The binder covers a mixed surface on a DUF211 domain-containing protein from Neptunomonas: strands rich in nonpolar side chains, one face of a helix, and loops that include an acidic stretch. All structures here are predicted, and each binding verdict is computed from them rather than measured.

The target sequence is: MIAVKKVVLDVLKPHHPNALEFCLALSAAIENSTVKVNVIAVDEKTESLEVFVKAEIIDFDLIQGVINQMGGALHSIDAVVVRNEPDA

The starting design, a 92-residue minibinder, is: SKEAEEVEEIVKKILKAIVESIEKGEFHVKVTVKEGGKEVTYEAKSKKEIKELRRKAFKKLLSVAPASIVSSVFYEAMKDANKKQLEKIIKQ

The two are predicted to dock like this:
Amino acid sequence: MIAVKKVVLDVLKPHHPNALEFCLALSAAIENSTVKVNVIAVDEKTESLEVFVKAEIIDFDLIQGVINQMGGALHSIDAVVVRNEPDA
Amino acid sequence: SKEAEEVEEIVKKILKAIVESIEKGEFHVKVTVKEGGKEVTYEAKSKKEIKELRRKAFKKLLSVAPASIVSSVFYEAMKDANKKQLEKIIKQ
Repeated sequence: MIAVKKVVLDVLKPHHPNALEFCLALSAAIENSTVKVNVIAVDEKTESLEVFVKAEIIDFDLIQGVINQMGGALHSIDAVVVRNEPDA
Repeated sequence: SKEAEEVEEIVKKILKAIVESIEKGEFHVKVTVKEGGKEVTYEAKSKKEIKELRRKAFKKLLSVAPASIVSSVFYEAMKDANKKQLEKIIKQ
């Protein structure tokens, strides 16, 4: 089966929660995940983030929902890493 | 407020036009809205300009509405399009 292992997301958020808090909250919502956040741009009211999510199982509906709960907006999916895996 | 509601409707129209452009595989958005009694045109002619238009729309709404409202407007407008984009990538 084809499994999504990583996604790279372009996210826009207000200044709060900050990038560290955002990263921690996103990682906490996704079981066995590694999350990296790069702050790409900061202006008076907003921050643009590059968000990397790695997990054994990527639940995209969950990721979008968590980003929304934190006041962010998912702009685009900039990259995807998939793996052809044996069926469990 | 009436100002927040007007801006929210403007932003929703912009986001709808962006979603339609993405679904057609086009990187050209042109939407005209009524803003303060005047016609205003928002246009983006490239993938980069569409990202900038999204940022402009987000900041516009954030100036008159709480962050939770802004995020919900964007989430509801974009969630299905974002998911379809991912599904197309996987199936190719």

The binder's second helix, through positions 51 to 59, meets target D10, L12, D43 and H75. Its third helix, through positions 67 to 90, runs from target P14 past G71 and F60 to V80 and V4. Each design is made from the best so far, the incumbent, and compared with it. Mutated residues always belong to the binder, and the partners they touch belong to the target.

The first design carries A67P and I89L, at opposite ends of the third helix. A67 rests against target P14, and I89 against V80. The bottom line is improved predicted binding, and this becomes the incumbent. Both new residues keep the same partners, so the contacts do not explain the gain. Proline may steady the start of the helix, or leucine may fit better.

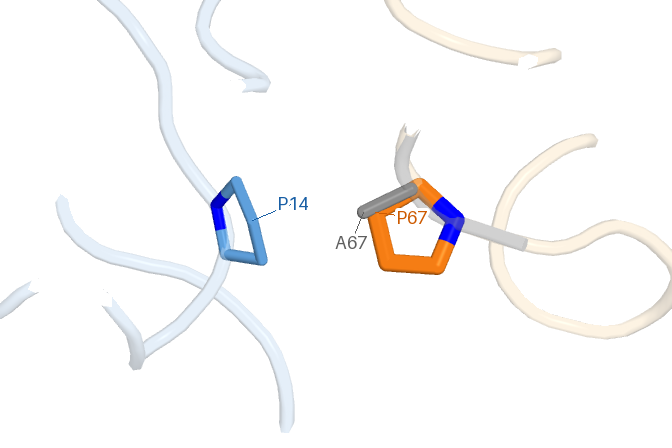
A67P beside target P14, with the old side chain gray, the new one orange and target residues blue. Each close-up shows one of several predicted models, with close polar atoms joined by dashes; the text goes by what most predictions agree on, which may be fewer bonds.

Next come R54T and S71A. R54 lies against target H75 and hydrogen-bonds to its backbone, while S71 hydrogen-bonds to N68 and G72 and touches G71. The variant is predicted to bind better, and both mutations are kept. T54 bonds to H75 and also reaches L12, while A71 retains only G71. Binder R55 trades a hydrogen bond to target S48 for a salt bridge with D43. Covering nonpolar L12 may help, and the serine's hydrogen bonds appear dispensable.

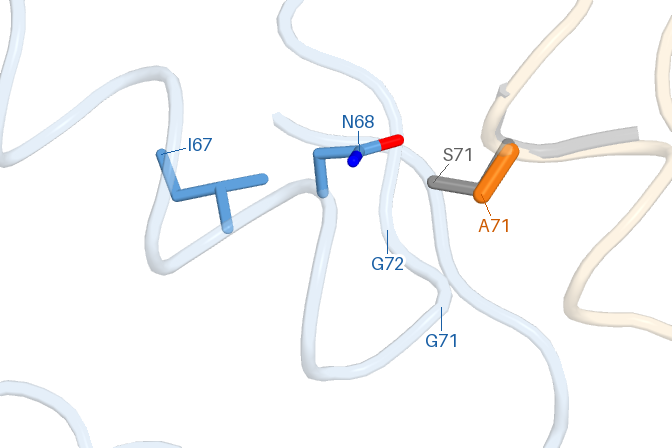
S71A with target I67, N68, G71 and G72.

The third design combines F74W and K83V. F74 touches target A73, while K83 lies against F60 and forms a salt bridge with D61. The computed verdict is strongly detrimental, and the incumbent stays. The variant cannot be placed reliably on the target, so there are no new contacts to read. Tryptophan may be too bulky beside A73, and valine cannot pair with an acid; either could be responsible.

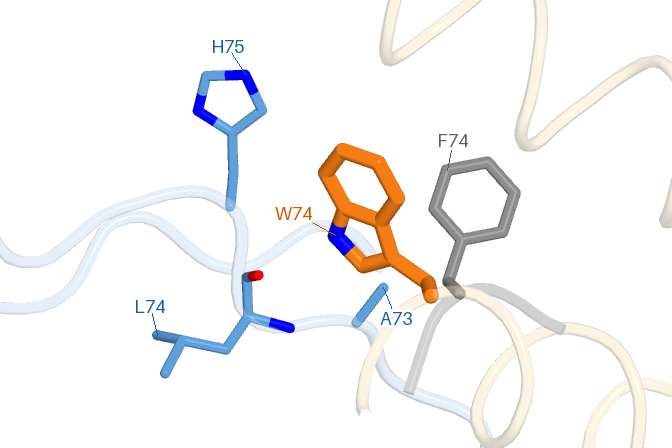
F74W with target A73, L74 and H75.

N82S and L89V each shorten a side chain. N82 touches target F60 and L74 and hydrogen-bonds to Q64 and the L74 backbone, while L89 touches V80. The result is much poorer predicted binding, and neither is kept. S82 holds only the F60 contact, whereas V89 still reaches V80. Serine is probably too short to make asparagine's bonds, though the valine may share the blame.

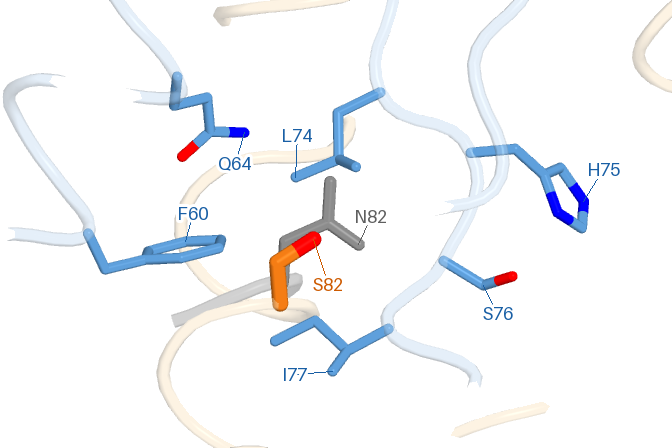
N82S among target F60, Q64 and L74 to I77.

K51Y and L86W introduce two aromatic rings. K51 forms a salt bridge with target D10 and touches H75, while L86 nestles among F60, I77 and V80. This variant is expected to bind far worse and is set aside. No dependable bound arrangement emerges. Plausibly tryptophan overfills the leucine's site, tyrosine forfeits a useful charge pair, or both.

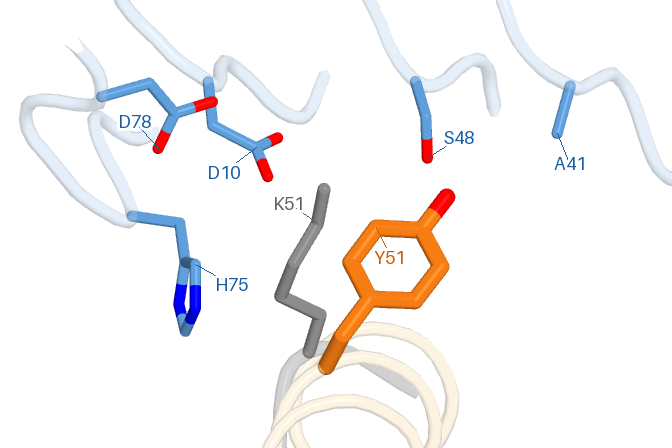
K51Y, with the variant laid onto the earlier design's pose, near target D10, H75 and D78.

The next design pairs S1N with K59N. S1 has no lasting contact with the target, whereas K59 forms salt bridges with D43 and E44 and lies along K45 and T46. The change is computed to be inconsequential, so the incumbent remains. N1 stays off the interface, and N59 hydrogen-bonds to T46. That bond may compensate, or the salt bridges may be worth little, as is common when water competes for the charges.

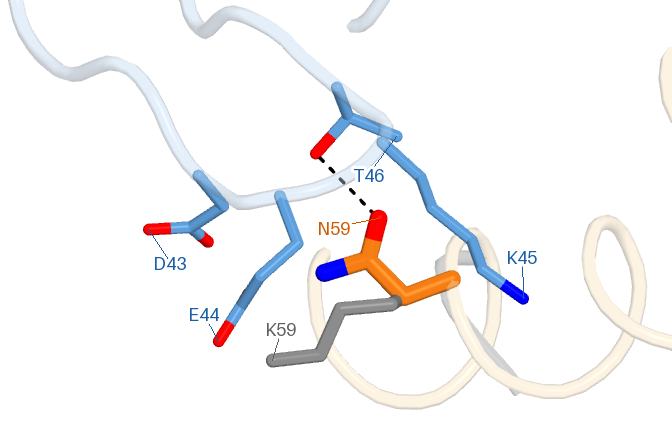
K59N beside target D43, E44, K45 and T46.

T54Y and L61A both fall in the second helix. T54 touches target L12 and hydrogen-bonds to H75, while binder L61 has no steady partner. The outcome is improved predicted binding, making this the incumbent. Y54 spreads across L12, A73, L74 and H75 and hydrogen-bonds to the L74 backbone. A broad ring with a polar tip seems suited to a nonpolar patch bordered by exposed backbone, although an indirect contribution from L61A cannot be excluded.

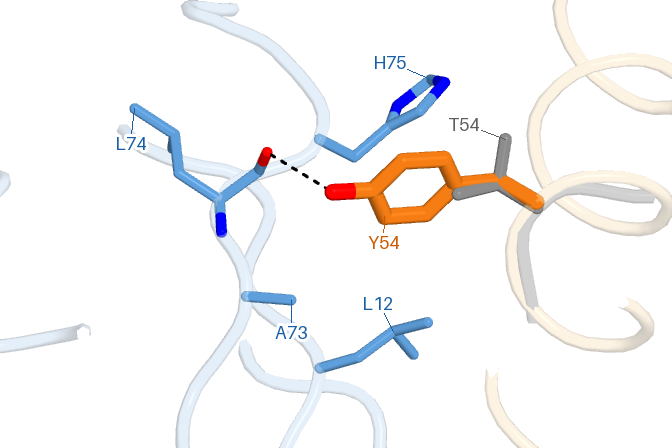
T54Y with target L12, A73, L74 and H75.

K51L and Y54S alter neighbours one turn apart. K51 pairs with target D10 and touches H75, and Y54 covers the patch just described. The variant is predicted to bind about as well, and the incumbent is retained. S54 touches and bonds to H75 alone, but L51 contacts D10, H75 and now L12. Leucine may restore some of the nonpolar cover lost with the ring. In this combination, at least, neither the tyrosine nor the D10 salt bridge appears essential.

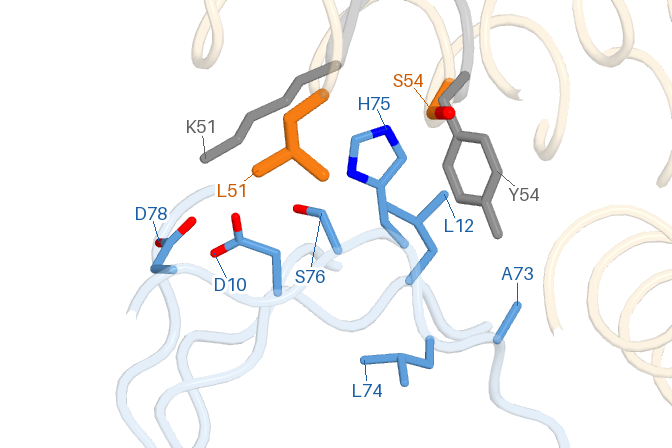
Y54S and K51L with target residues including D10, L12, L74 and H75.

K79Q and I90L return to the third helix. K79 hydrogen-bonds through its backbone to target Q64, and I90 rests on V4. The modelled effect is strongly detrimental, and both are dropped. Neither new residue holds a steady contact, and binder L89 loses target I77 and V80. Since a backbone bond needs no particular side chain, its loss suggests that the helix has shifted, though which mutation moves it is unclear.

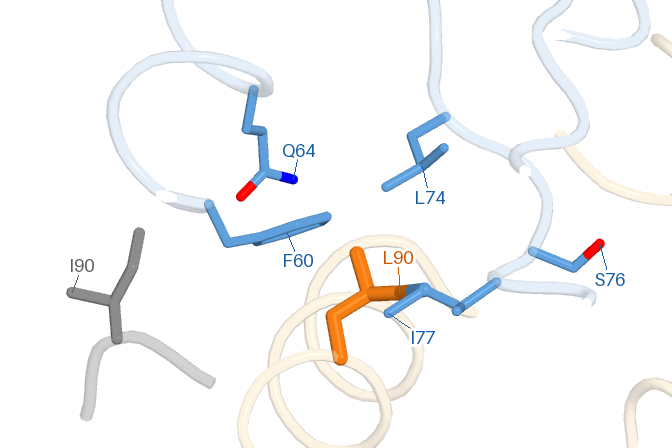
I90L, with the old binder laid onto the new pose, and target F60, Q64, L74, S76 and I77.

Y54R restores the starting arginine, alongside A81L. Y54 spans target L12 and A73 to H75, while A81 makes no regular contact. The bottom line is much poorer predicted binding, so the incumbent holds. R54 engages only H75, and binder R55 and K59 lose their salt bridges to target D43 and E44, respectively. Uncovering the patch without a compensating neighbour is a likely cost, but L81 could also disturb the binder's own packing.

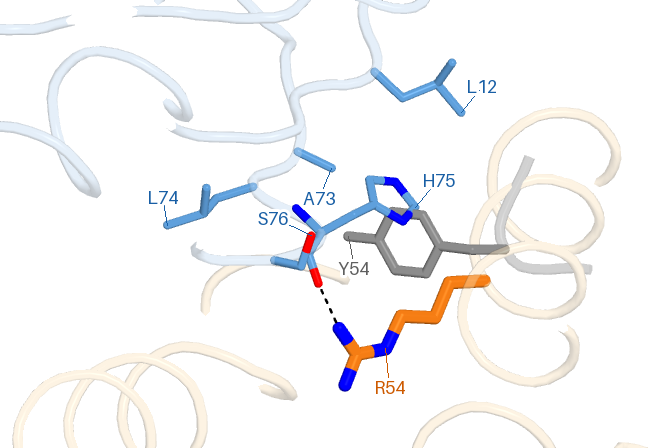
Y54R with target L12 and A73 to S76.

Another design joins Y54R to N82F. In the incumbent, Y54 bonds to the backbone of target L74, and N82 to that of H75 while touching F60 and L74. The variant is predicted to bind far worse and is discarded. R54 again reaches only H75. F82 touches more residues than asparagine does but cannot make its hydrogen bond, and binder Q85 loses its bond to the target I77 backbone. The extra contact apparently fails to repay the losses from the two mutations.

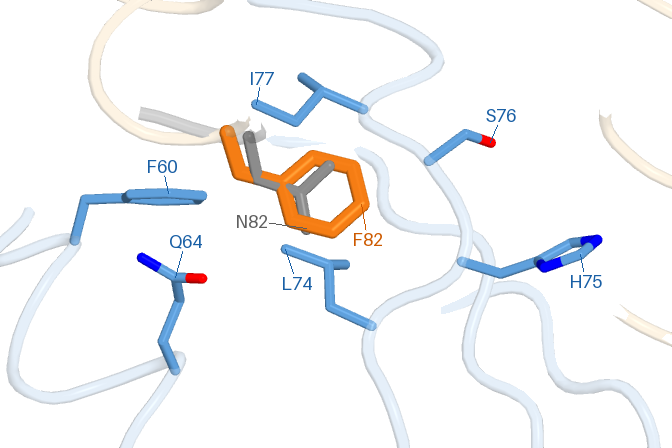
N82F among target F60, Q64 and L74 to I77.

Y54Q and N82V replace the same two residues, with their bonds to the backbone of target L74 and H75. The computed verdict is strongly detrimental, leaving the incumbent in place. Q54 touches L12 and bonds to H75, while V82 meets F60, L74 and I77 without a hydrogen bond. Binder K79 and Q85 also lose their bonds. Weaker polar anchoring of the third helix may add to the loss of the ring.

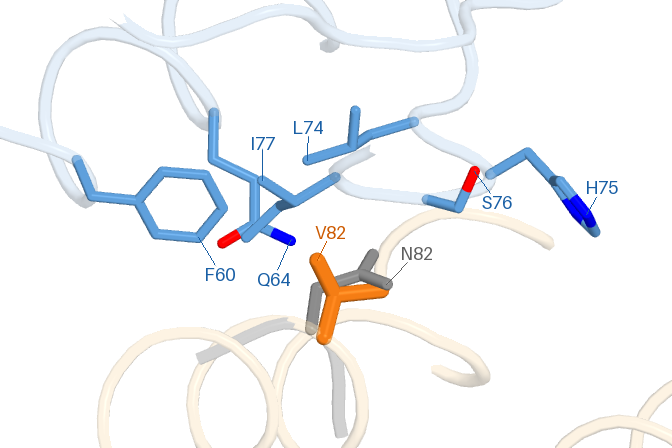
N82V with target F60, Q64 and L74 to I77.

K79N and N82Y follow. K79 bonds through its backbone to target Q64, and N82 sits against F60 and L74 while bonding to H75. The result is poorer predicted binding, and the pair is not kept. N79 bonds to Q64, and Y82 to the backbone of both L74 and H75, yet binder Q85, L86 and L89 each lose an interaction with target I77. The larger ring may prop the end of the helix away from the strand.

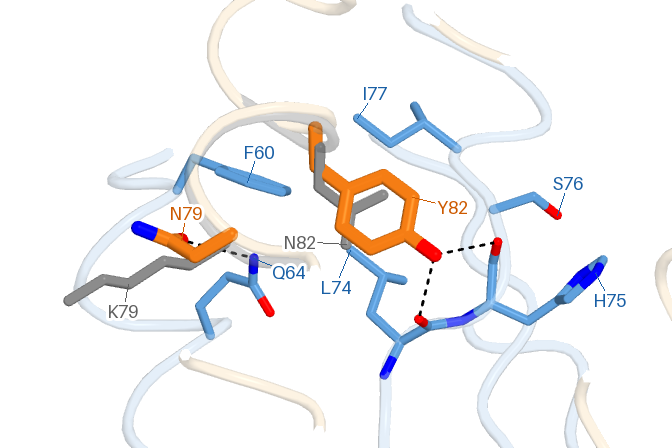
N82Y and K79N with target F60, Q64 and L74 to I77.

Y54Q now appears with P67R. Y54 covers target L12 and A73 to H75, and P67 touches P14. The variant is expected to bind far worse, so the incumbent stands. R67 keeps P14 and adds bonds to the backbone of H16 and M70, but Q54 misses A73 and L74, and binder Q85 and L89 lose interactions with target I77. The loss of the ring, of proline's rigidity or of both may outweigh the new bonds.

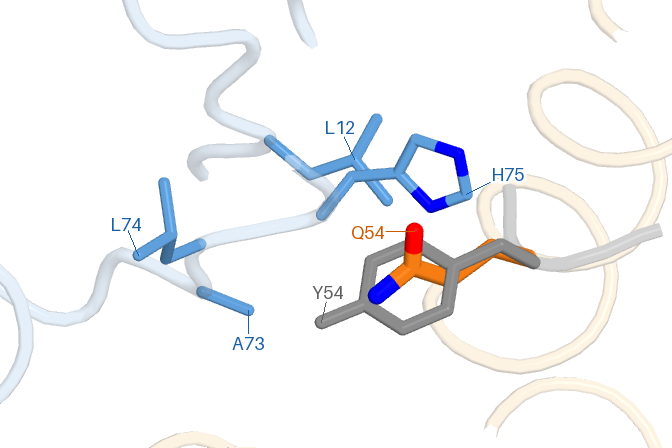
Y54Q with target L12, A73, L74 and H75.

Y54R is then combined with A71T. Y54 lies across the patch around target L74, and A71 sits against G71. The modelled effect is strongly detrimental, and neither mutation is adopted. T71 adds contact with G72, while R54 is confined to H75. Binder R55 loses its salt bridge to target D43, and Q85 its bond to I77. Arginine's repeated poor showing casts suspicion on it, though it is never tested alone.

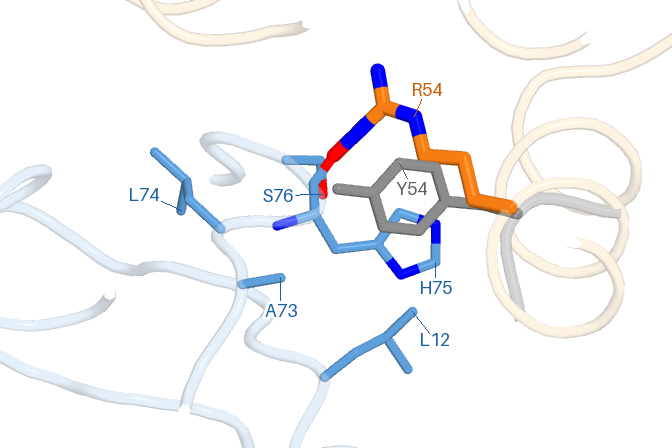
Y54R beside target L12, A73, L74, H75 and S76.

F58L and M78S reduce a side chain on each binding helix. F58 contacts target L12, K13, P14, T46 and A73, while M78 only grazes L74 and H75. The bottom line is much poorer predicted binding, and the incumbent is unchanged. The variant finds no well-defined position on the target. Leucine may be unable to fill the ring's broad site, or losing methionine may loosen the binder's fold.

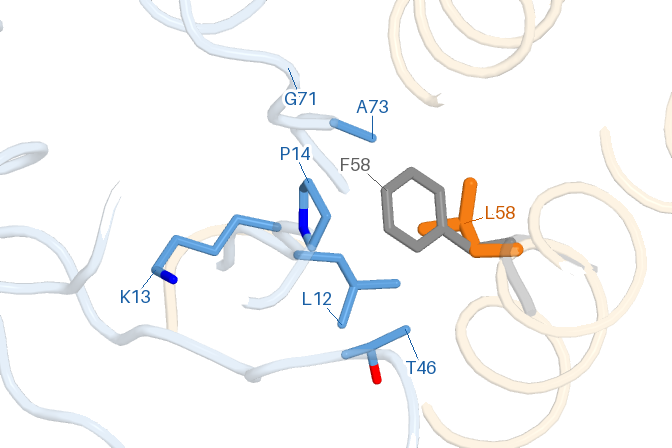
F58L, with the variant laid onto the earlier design's pose, among target L12, K13, P14, T46, G71 and A73.

The best design overall is therefore the seventh. It differs from the start by R54Y, L61A, A67P, S71A and I89L, and is predicted to bind far better, with a confidently modelled interface.

Its sequence is: SKEAEEVEEIVKKILKAIVESIEKGEFHVKVTVKEGGKEVTYEAKSKKEIKELYRKAFKKALSVAPPSIVASVFYEAMKDANKKQLEKLIKQ

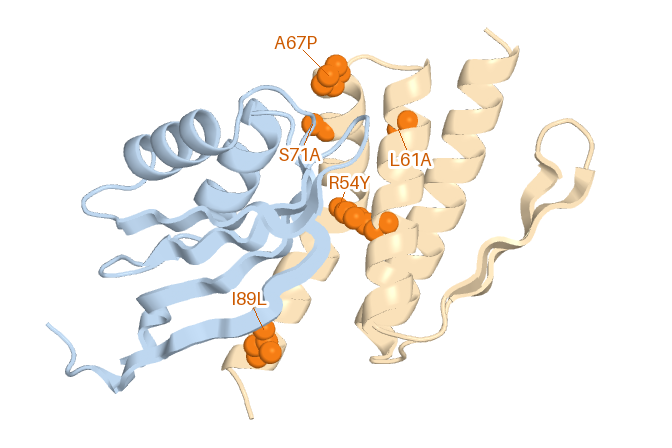
The final complex, with the target pale blue, the binder pale orange and side chains that differ from the start as orange spheres.

Against this target, the predictions favor nonpolar cover around target L12 and A73, supplied by aromatic residues at binder positions 54 and 58. Serine at 54 is tolerated alongside leucine at 51, whereas every design that replaces the tyrosine with arginine or glutamine fares far worse. Along the third helix, they favor proline at 67, a small residue at 71, and amides at 82 and 85 that bond to the backbone of target H75 and I77. Aliphatic side chains at binder positions 86, 89 and 90 cover target F60, I77, V80 and V4.

Basic residues at binder positions 51, 55, 59 and 83 complement the target's acids, though the charges at 51 and 59 appear negotiable. Because the mutations come in pairs, the cautions are provisional: avoid tryptophan at 74 or 86, shrinking F58, replacing N82, and changes that add local contacts while loosening the third helix from target I77.